Scientist: This site on UPF0250 protein IMCC1989_2420, from Gammaproteobacteria, mixes hydrophobic side chains on strands with lysines and serines. How does a nanobody cover the greasy parts while satisfying the charged and polar groups beside them?

The target is: MADNVNDQSTTPPVIEFPCHNYPVKIMGEASDTFLEFVLATTEVYAPNFDRNKVALKQSSKAKFSSVTVFITATGAKQLEEYHQALKANTAVKIVL

The starting nanobody, numbered sequentially like the target, is: EVQLVESGGGLVQAGGSLRLSCVASGITISDDFMAWYRQPPGNERDWVATIDDDETDYADSVKGRFTVSRDNAKNTLYLQMNSLEPEDTATYYCWDVGDDIWGQGTLVTVSS

Predicted starting complex, target first:
Amino acid sequence: MADNVNDQSTTPPVIEFPCHNYPVKIMGEASDTFLEFVLATTEVYAPNFDRNKVALKQSSKAKFSSVTVFITATGAKQLEEYHQALKANTAVKIVL
Amino acid sequence: EVQLVESGGGLVQAGGSLRLSCVASGITISDDFMAWYRQPPGNERDWVATIDDDETDYADSVKGRFTVSRDNAKNTLYLQMNSLEPEDTATYYCWDVGDDIWGQGTLVTVSS
Repeated sequence: MADNVNDQSTTPPVIEFPCHNYPVKIMGEASDTFLEFVLATTEVYAPNFDRNKVALKQSSKAKFSSVTVFITATGAKQLEEYHQALKANTAVKIVL
Repeated sequence: EVQLVESGGGLVQAGGSLRLSCVASGITISDDFMAWYRQPPGNERDWVATIDDDETDYADSVKGRFTVSRDNAKNTLYLQMNSLEPEDTATYYCWDVGDDIWGQGTLVTVSS
């Protein structure tokens, strides 16, 4: 049984590939290695991403960090695999 | 035991306002990374807002209309929803992200 919602929730494509500067926001447990993990994973799945556009947000007391990257989205399979690779780390809680 | 209980949902006309509450018991949420999600009828849960310490963030679809806040004295998370649209119809959930605890949800119905 397909857990993907490609039949029951299929919408007209709103993204034409390749889609440049596609934003992905990753939120998870703050640590010395969180940003490094996000960047390393992004390099595997979107090796041309612009490292100058990476945004990191933390408050002074935050238990969590938010990283925004901008990638070239080349296809739905690439995005699915990227999201799953990010979520495979238990420190990652939200991928948008 | 540890619970999050949402309230404040109901039927409201488009253009109206509601304030949702999420009351925590068994834990203190004052410094926790908290989120609001919503599940429109027949759809998956969608992210609405996050709050961590004083840092907030919002889905584009609700920016400028919704405000997340908390009252530490009441151990309560709030979602102020203004200029409501029929597309905001959903069951709204609060989530303590760090403790991985969800509330049971409160239904908001926005009529046109």

Colleague: All structures and binding effects here are computed, not measured. Initially, binder Phe33, Trp47, Thr50 and Trp95 share a hydrophobic patch formed by target Met27, Phe64, Ile94 and Leu96. Binder Asp32 and Asp57 form salt bridges with target Lys63 and Lys25, respectively. Each variant carries mutations in the baseline, meaning the best nanobody so far.

Scientist: True or false: aspartate 31 to tyrosine with phenylalanine 33 to tyrosine strengthens binding.

Colleague: False; predicted binding gets weaker, so the baseline stays. Binder Asp31 only grazes target Lys63, while binder Phe33 rests against target Met27, Phe64 and Ile94. A hydroxyl may be unwelcome on that patch, but the variant cannot be placed reliably, and either CDR1 mutation could be responsible.

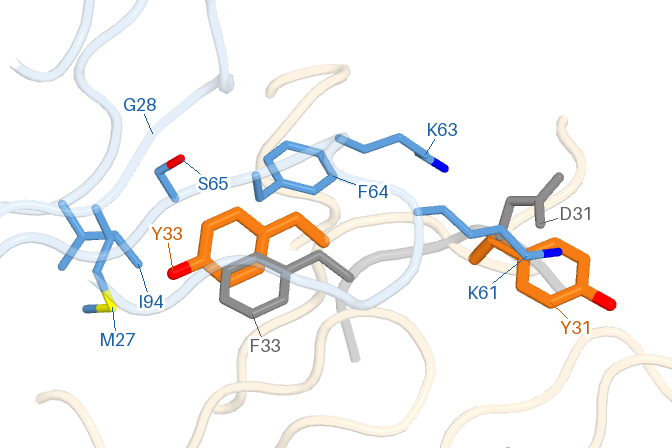
Aspartate 31 and phenylalanine 33 to tyrosine near target Met27, Lys63, Phe64 and Ile94, with old side chains gray, new ones orange and target residues blue. Each close-up shows one of several predicted models, with close polar atoms joined by dashes; the discussion ignores those that don't recur across predictions.

Scientist: Is the variant with serine 30 to aspartate, aspartate 52 to phenylalanine and tryptophan 95 to phenylalanine predicted to bind more strongly?

Colleague: Yes, it appears to, and it becomes the baseline. The pose shifts. In CDR2, position 52 trades a hydrogen bond to the target Phe64 backbone for broad packing across target Lys57 to Ser59 and Phe64 to Ser66. In CDR1, previously idle position 30 gains a salt bridge to target Lys61. These gains plausibly outweigh CDR3 position 95 losing target Ile94.

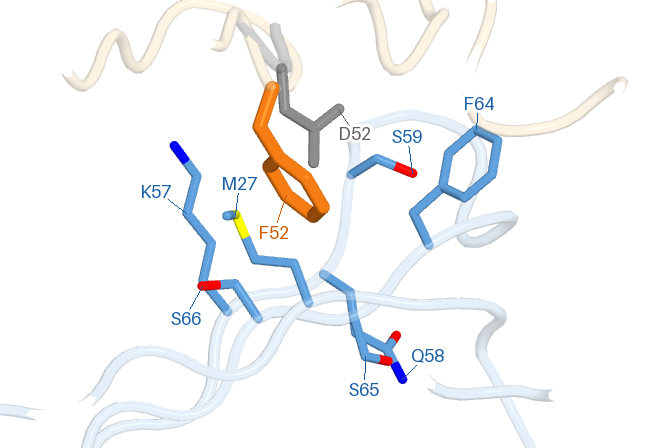
Aspartate 52 to phenylalanine near target Gln58, Ser59 and Phe64, with the old binder laid onto the new pose.

Scientist: Do isoleucine 29 to valine, threonine 50 to valine and valine 97 to alanine make a poorer binder than the baseline?

Colleague: Yes, a poorer one is predicted, so they are set aside. Binder position 29, in CDR1, has no lasting contact either way, and position 50, in CDR2, keeps target Met27. In CDR3, the shorter Ala97 keeps target Lys93 but loses Ile94. The pose also moves, so no single cause stands out.

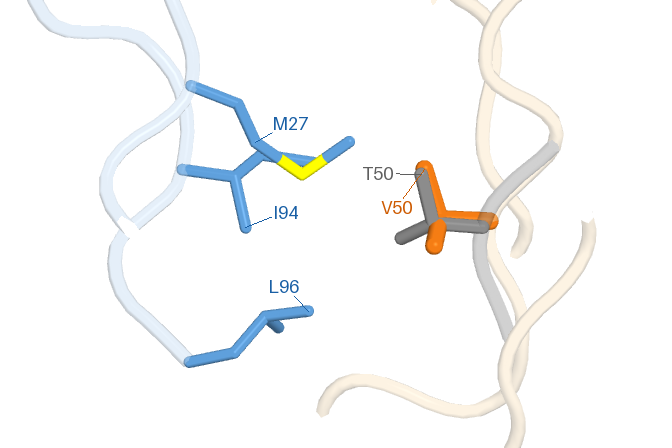
Threonine 50 to valine beside target Met27, Ile94 and Leu96.

Scientist: Does aspartate 57 to glycine with glycine 98 to glutamine represent an improvement?

Colleague: No, a large predicted regression, with no dependable pose. Glycine removes the CDR2 side chain that pairs with target Lys25 and touches Leu96, and may loosen the backbone. Binder Gly98, in CDR3, brushes target Glu29 and Phe64, where glutamine may fit poorly.

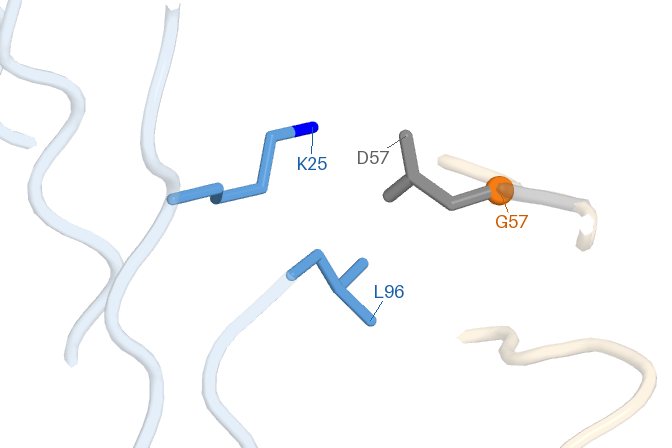
Aspartate 57 to glycine near target Lys25 and Leu96, laid onto the earlier pose.

Scientist: Before I put aspartate 32 to serine and aspartate 57 to tyrosine on the order sheet, tell me: do they hurt binding?

Colleague: No, the pair is predicted to be essentially neutral, and the baseline stands. In CDR1, position 32 loses only a faint contact with target Phe64. Binder Tyr57 gives up the salt bridge but still lies against target Lys25 and Leu96, and adds Met27. Extra packing may offset the lost charge pair.

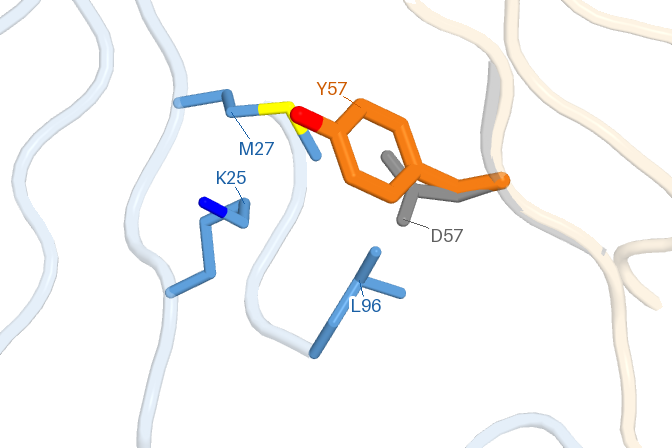
Aspartate 57 to tyrosine near target Lys25, Met27 and Leu96, with the old binder laid onto the new pose.

Scientist: How would you characterise the impact of isoleucine 29 to valine, phenylalanine 33 to leucine and valine 97 to alanine on the bound state?

Colleague: The modelled bound state is stabilised, and all three carry forward. Binder Leu33 covers target Met27, Phe64 and Ile94 as the ring does, and binder Ala97 keeps target Lys93. Binder Asp32 and Asp100 gain salt bridges to target Lys63 and Lys93, respectively, perhaps because smaller side chains let the loops settle. The same mutations at 29 and 97 fare worse alongside Val50, which suggests that leucine matters.

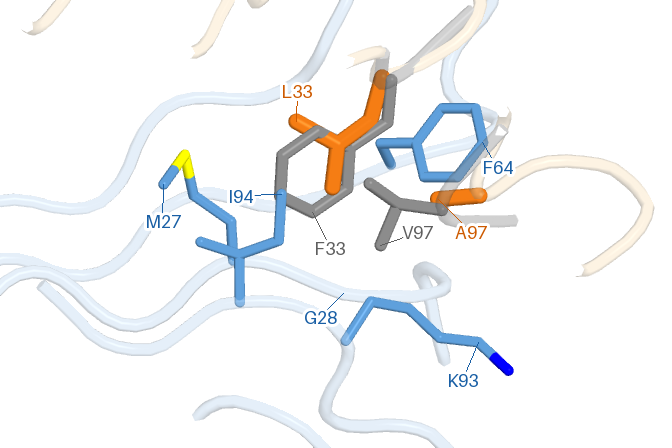
Phenylalanine 33 to leucine and valine 97 to alanine near target Phe64, Lys93 and Ile94, with the old binder laid onto the new pose.

Scientist: True or false: aspartate 32 to tyrosine, phenylalanine 52 to asparagine and glycine 98 to phenylalanine strengthen binding.

Colleague: False; computed binding gets much weaker, and no convincing complex emerges. The binder loses both the acid paired with target Lys63 and the ring spanning the target's strands, while adding bulk near target Phe64. Any of these could contribute.

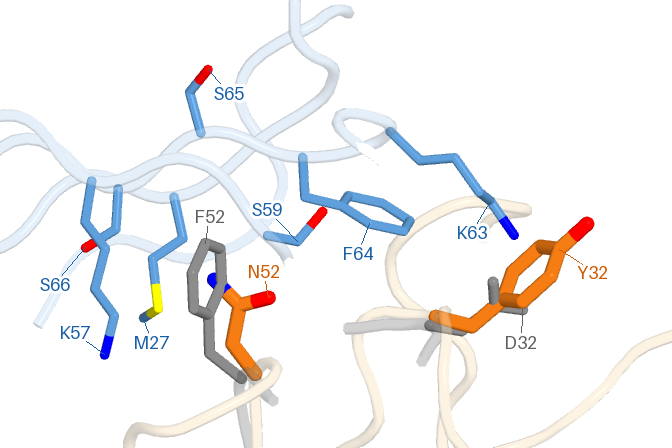
Phenylalanine 52 to asparagine and aspartate 32 to tyrosine near target Ser59, Lys63 and Phe64, laid onto the earlier pose.

Scientist: Is the variant with aspartate 31 to arginine and leucine 33 to glutamate predicted to bind more strongly?

Colleague: No, it is expected to bind far more weakly, and its placement is uncertain. Binder Asp31 hydrogen-bonds to target Ser60 and touches Lys61, which arginine could repel. Glutamate at 33 would put a charge on the hydrophobic patch, where shedding its water is probably costly.

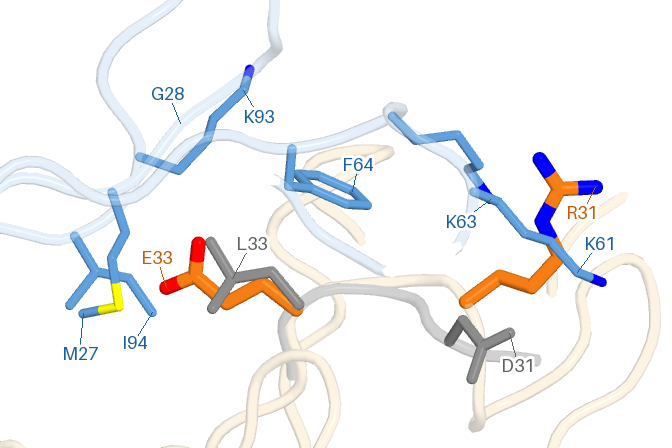
Aspartate 31 to arginine and leucine 33 to glutamate near target Met27, Lys61 and Phe64, laid onto the earlier pose.

Scientist: Do leucine 33 to methionine, aspartate 53 to glutamate and glycine 98 to leucine give a poorer binder?

Colleague: Yes, a far poorer one by prediction. Yet binder Met33 keeps leucine's partners, Glu53 in CDR2 extends its hydrogen bonding from target Ser60 to Ser59 and Lys61, and binder Leu98 meets target Glu29 and Phe64. The cost may lie in CDR1, where Asp31 loses its hydrogen bond to target Ser60 and binder Asp32 loses target Lys63 and Phe64.

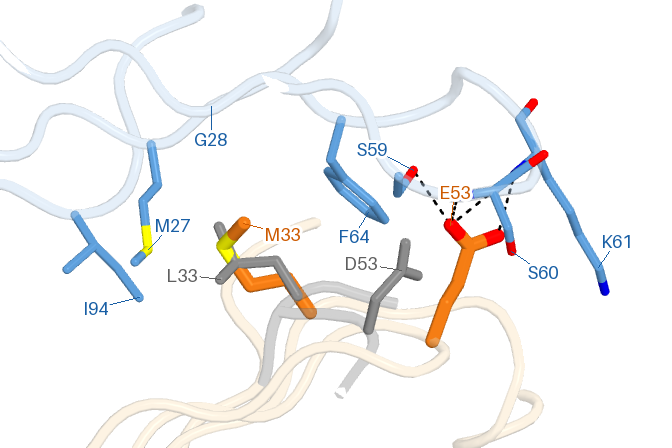
Aspartate 53 to glutamate and leucine 33 to methionine near target Met27, Ser59, Ser60 and Lys61.

Scientist: Do threonine 50 to lysine, phenylalanine 52 to glutamate and aspartate 57 to glutamate improve binding?

Colleague: No, the prediction is a severe regression, without a trustworthy pose. Binder positions 50 and 52 both touch target Met27 in the baseline, so charges there probably suit it poorly. Glutamate at 57 keeps the charge that pairs with target Lys25 but alters its reach.

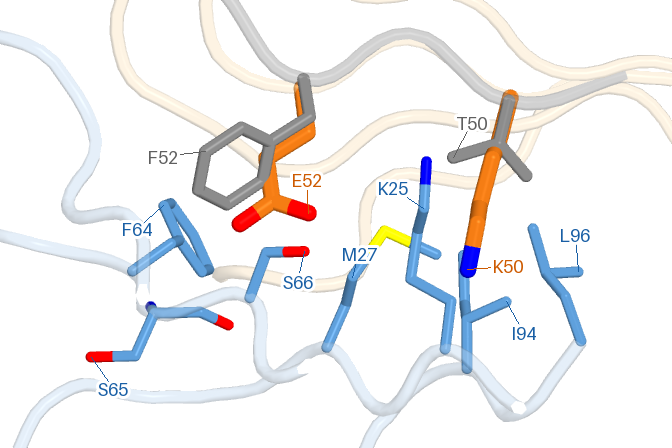
Phenylalanine 52 to glutamate and threonine 50 to lysine near target Met27, Phe64 and Ile94, laid onto the earlier pose.

Scientist: Before I order leucine 33 to tyrosine, aspartate 53 to serine and aspartate 57 to tyrosine, do they hurt?

Colleague: Yes, predicted binding suffers badly. Binder Tyr33 leaves target Met27 and reaches Lys93, while binder Ser53 keeps only the bond to the target Ser60 backbone. CDR1 also loses its salt bridge to target Lys63. Binder Tyr57 makes the same contacts as in the neutral variant, so the other two mutations are likelier causes.

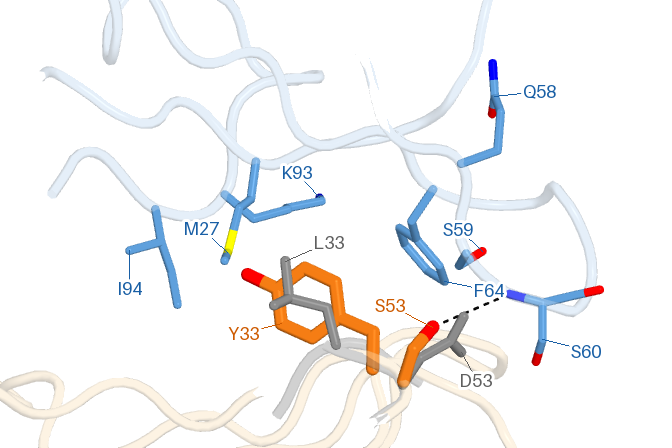
Leucine 33 to tyrosine and aspartate 53 to serine near target Met27, Ser60, Phe64 and Lys93.

Scientist: How do alanine 97 to threonine and glycine 98 to serine affect the bound state?

Colleague: It is predicted to be strongly destabilised. Binder Thr97 adds target Ile94, and binder Ser98 only skims the surface, but CDR1 loses its bonds to target Ser60 and Lys63. Larger CDR3 side chains may disturb the neighbouring loop, or position 98 may need glycine's backbone freedom.

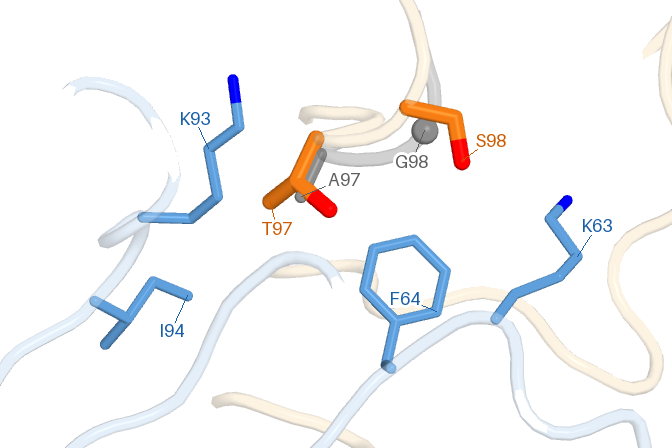
Alanine 97 to threonine and glycine 98 to serine near target Lys63, Phe64, Lys93 and Ile94.

Scientist: True or false: aspartate 31 to asparagine with leucine 33 to phenylalanine strengthens binding.

Colleague: False; modelled binding is much weaker. Binder Asn31 still touches target Lys61, but lacks the charge and the hydrogen bond to target Ser60. Binder Phe33 keeps leucine's partners and adds target Lys93. The ring may fit less comfortably, though the contacts hardly explain so large a drop.

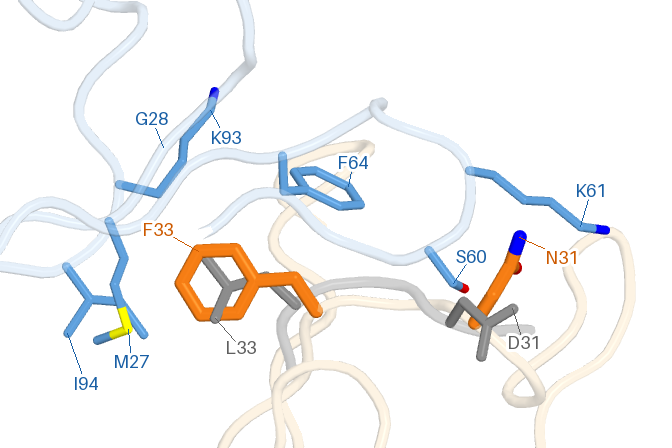
Leucine 33 to phenylalanine and aspartate 31 to asparagine near target Ser60, Lys61, Phe64 and Lys93.

Scientist: Is the variant with threonine 50 to valine and aspartate 57 to tyrosine predicted to bind more strongly?

Colleague: Yes, stronger binding is predicted, and this is the new baseline. Binder Val50 swaps a hydroxyl for a methyl and reaches target Ile94 as well as Met27. Binder Tyr57 drops the salt bridge and covers target Lys25, Met27 and Leu96. A more continuous hydrophobic surface seems to outweigh CDR1 losing its bonds to target Ser60 and Lys63, so those losses alone cannot explain the earlier setbacks. Both mutations also occur in variants that bring no gain, so context appears to matter.

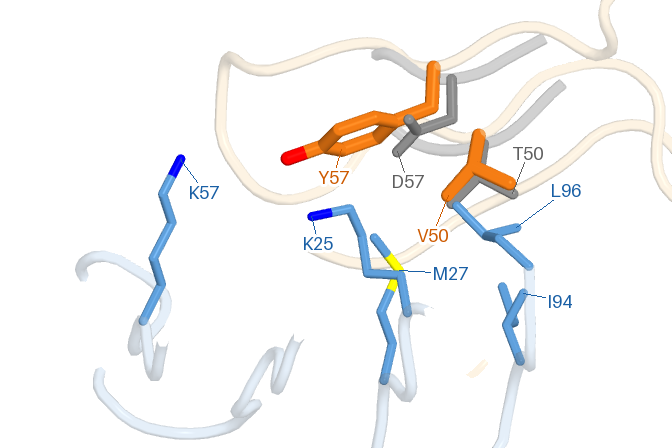
Aspartate 57 to tyrosine and threonine 50 to valine near target Lys25, Met27, Ile94 and Leu96.

Scientist: Is the variant with valine 50 to threonine and alanine 97 to valine a poorer binder than the baseline?

Colleague: Yes, much poorer as computed. Binder Thr50 keeps target Ile94 but loses Met27, and binder Val97 keeps target Lys93 but loses Phe64. Elsewhere in CDR3, Phe95 leaves target Ile94, and the salt bridge from binder Asp100 to target Lys93 breaks. Bulk at 97 may unseat this loop, although the two reversals cannot be separated.

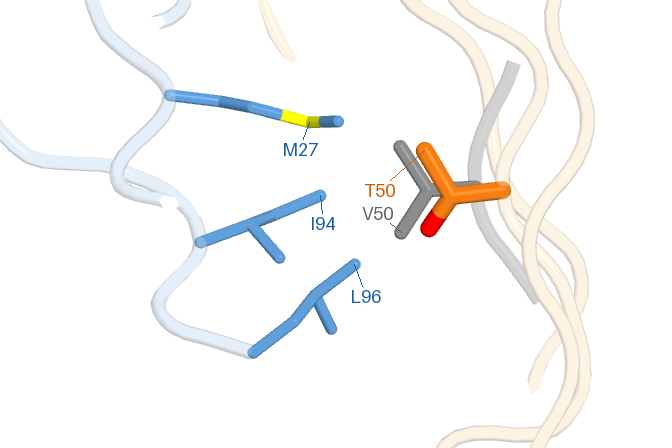
Valine 50 to threonine beside target Met27, Ile94 and Leu96.

Scientist: Do aspartate 30 to glutamate, aspartate 31 to tyrosine and phenylalanine 52 to asparagine represent an improvement?

Colleague: No, a predicted regression. Binder Glu30 loses both bonds to target Lys61 despite keeping its charge, and binder Asn52 retains only target Met27 from the ring's broad footprint. Binder Tyr31 now touches target Lys61 and binder Asp32 regains target Lys63, apparently too little to compensate.

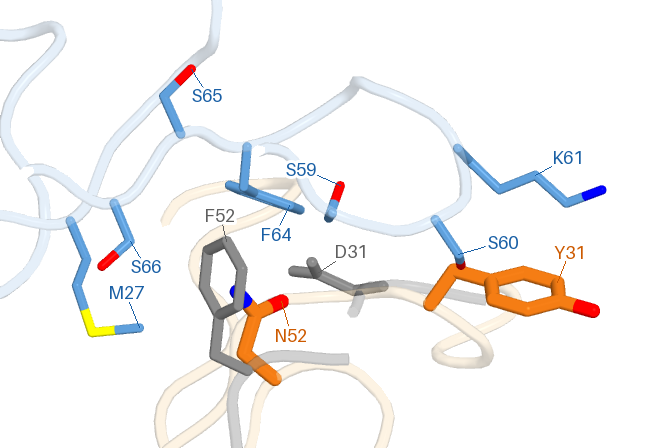
Phenylalanine 52 to asparagine and aspartate 31 to tyrosine near target Met27, Ser59, Lys61 and Phe64.

Scientist: Which design comes out best overall?

Colleague: The one carrying Val29, Asp30, Leu33, Val50, Phe52, Tyr57, Phe95 and Ala97. It is predicted to bind far better than the start, with a confidently modelled interface.

Its sequence is: EVQLVESGGGLVQAGGSLRLSCVASGITVDDDLMAWYRQPPGNERDWVAVIFDDETYYADSVKGRFTVSRDNAKNTLYLQMNSLEPEDTATYYCFDAGDDIWGQGTLVTVSS

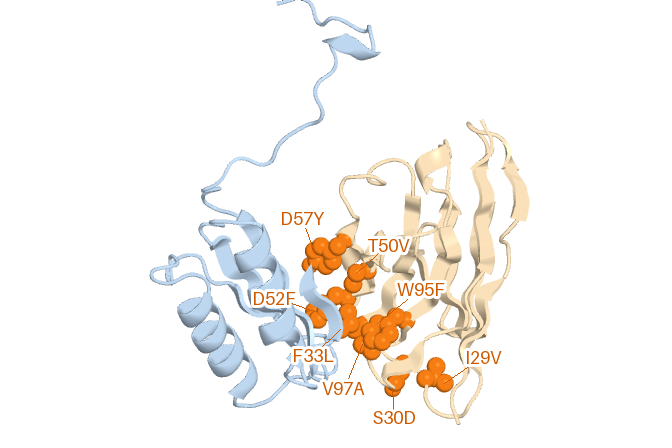
The whole final complex, with the target pale blue, the binder pale orange and side chains that differ from the start as orange spheres.

Scientist: So what does this target want from a binder?

Colleague: The predictions favour a closely fitted hydrophobic centre, though the mutations come in groups and individual roles remain inferences. That means modest aliphatic side chains, binder Leu33 and Val50, over target Met27 and Ile94. Beside them sit aromatics: binder Phe52 across the strands near target Phe64, and binder Tyr57 over target Lys25 and Leu96.

Around the edge they favour acids. Binder Asp30, Glu55 and Asp100 pair with target Lys61, Lys57 and Lys93, respectively, and binder Asp53 hydrogen-bonds to target Ser60. In CDR3 they favour small residues, Ala97 and Gly98.

They argue against charges at binder positions 33, 50 and 52, rings at 33, longer acids at 30 and 53, and any side chain at 98, even where the change adds contacts.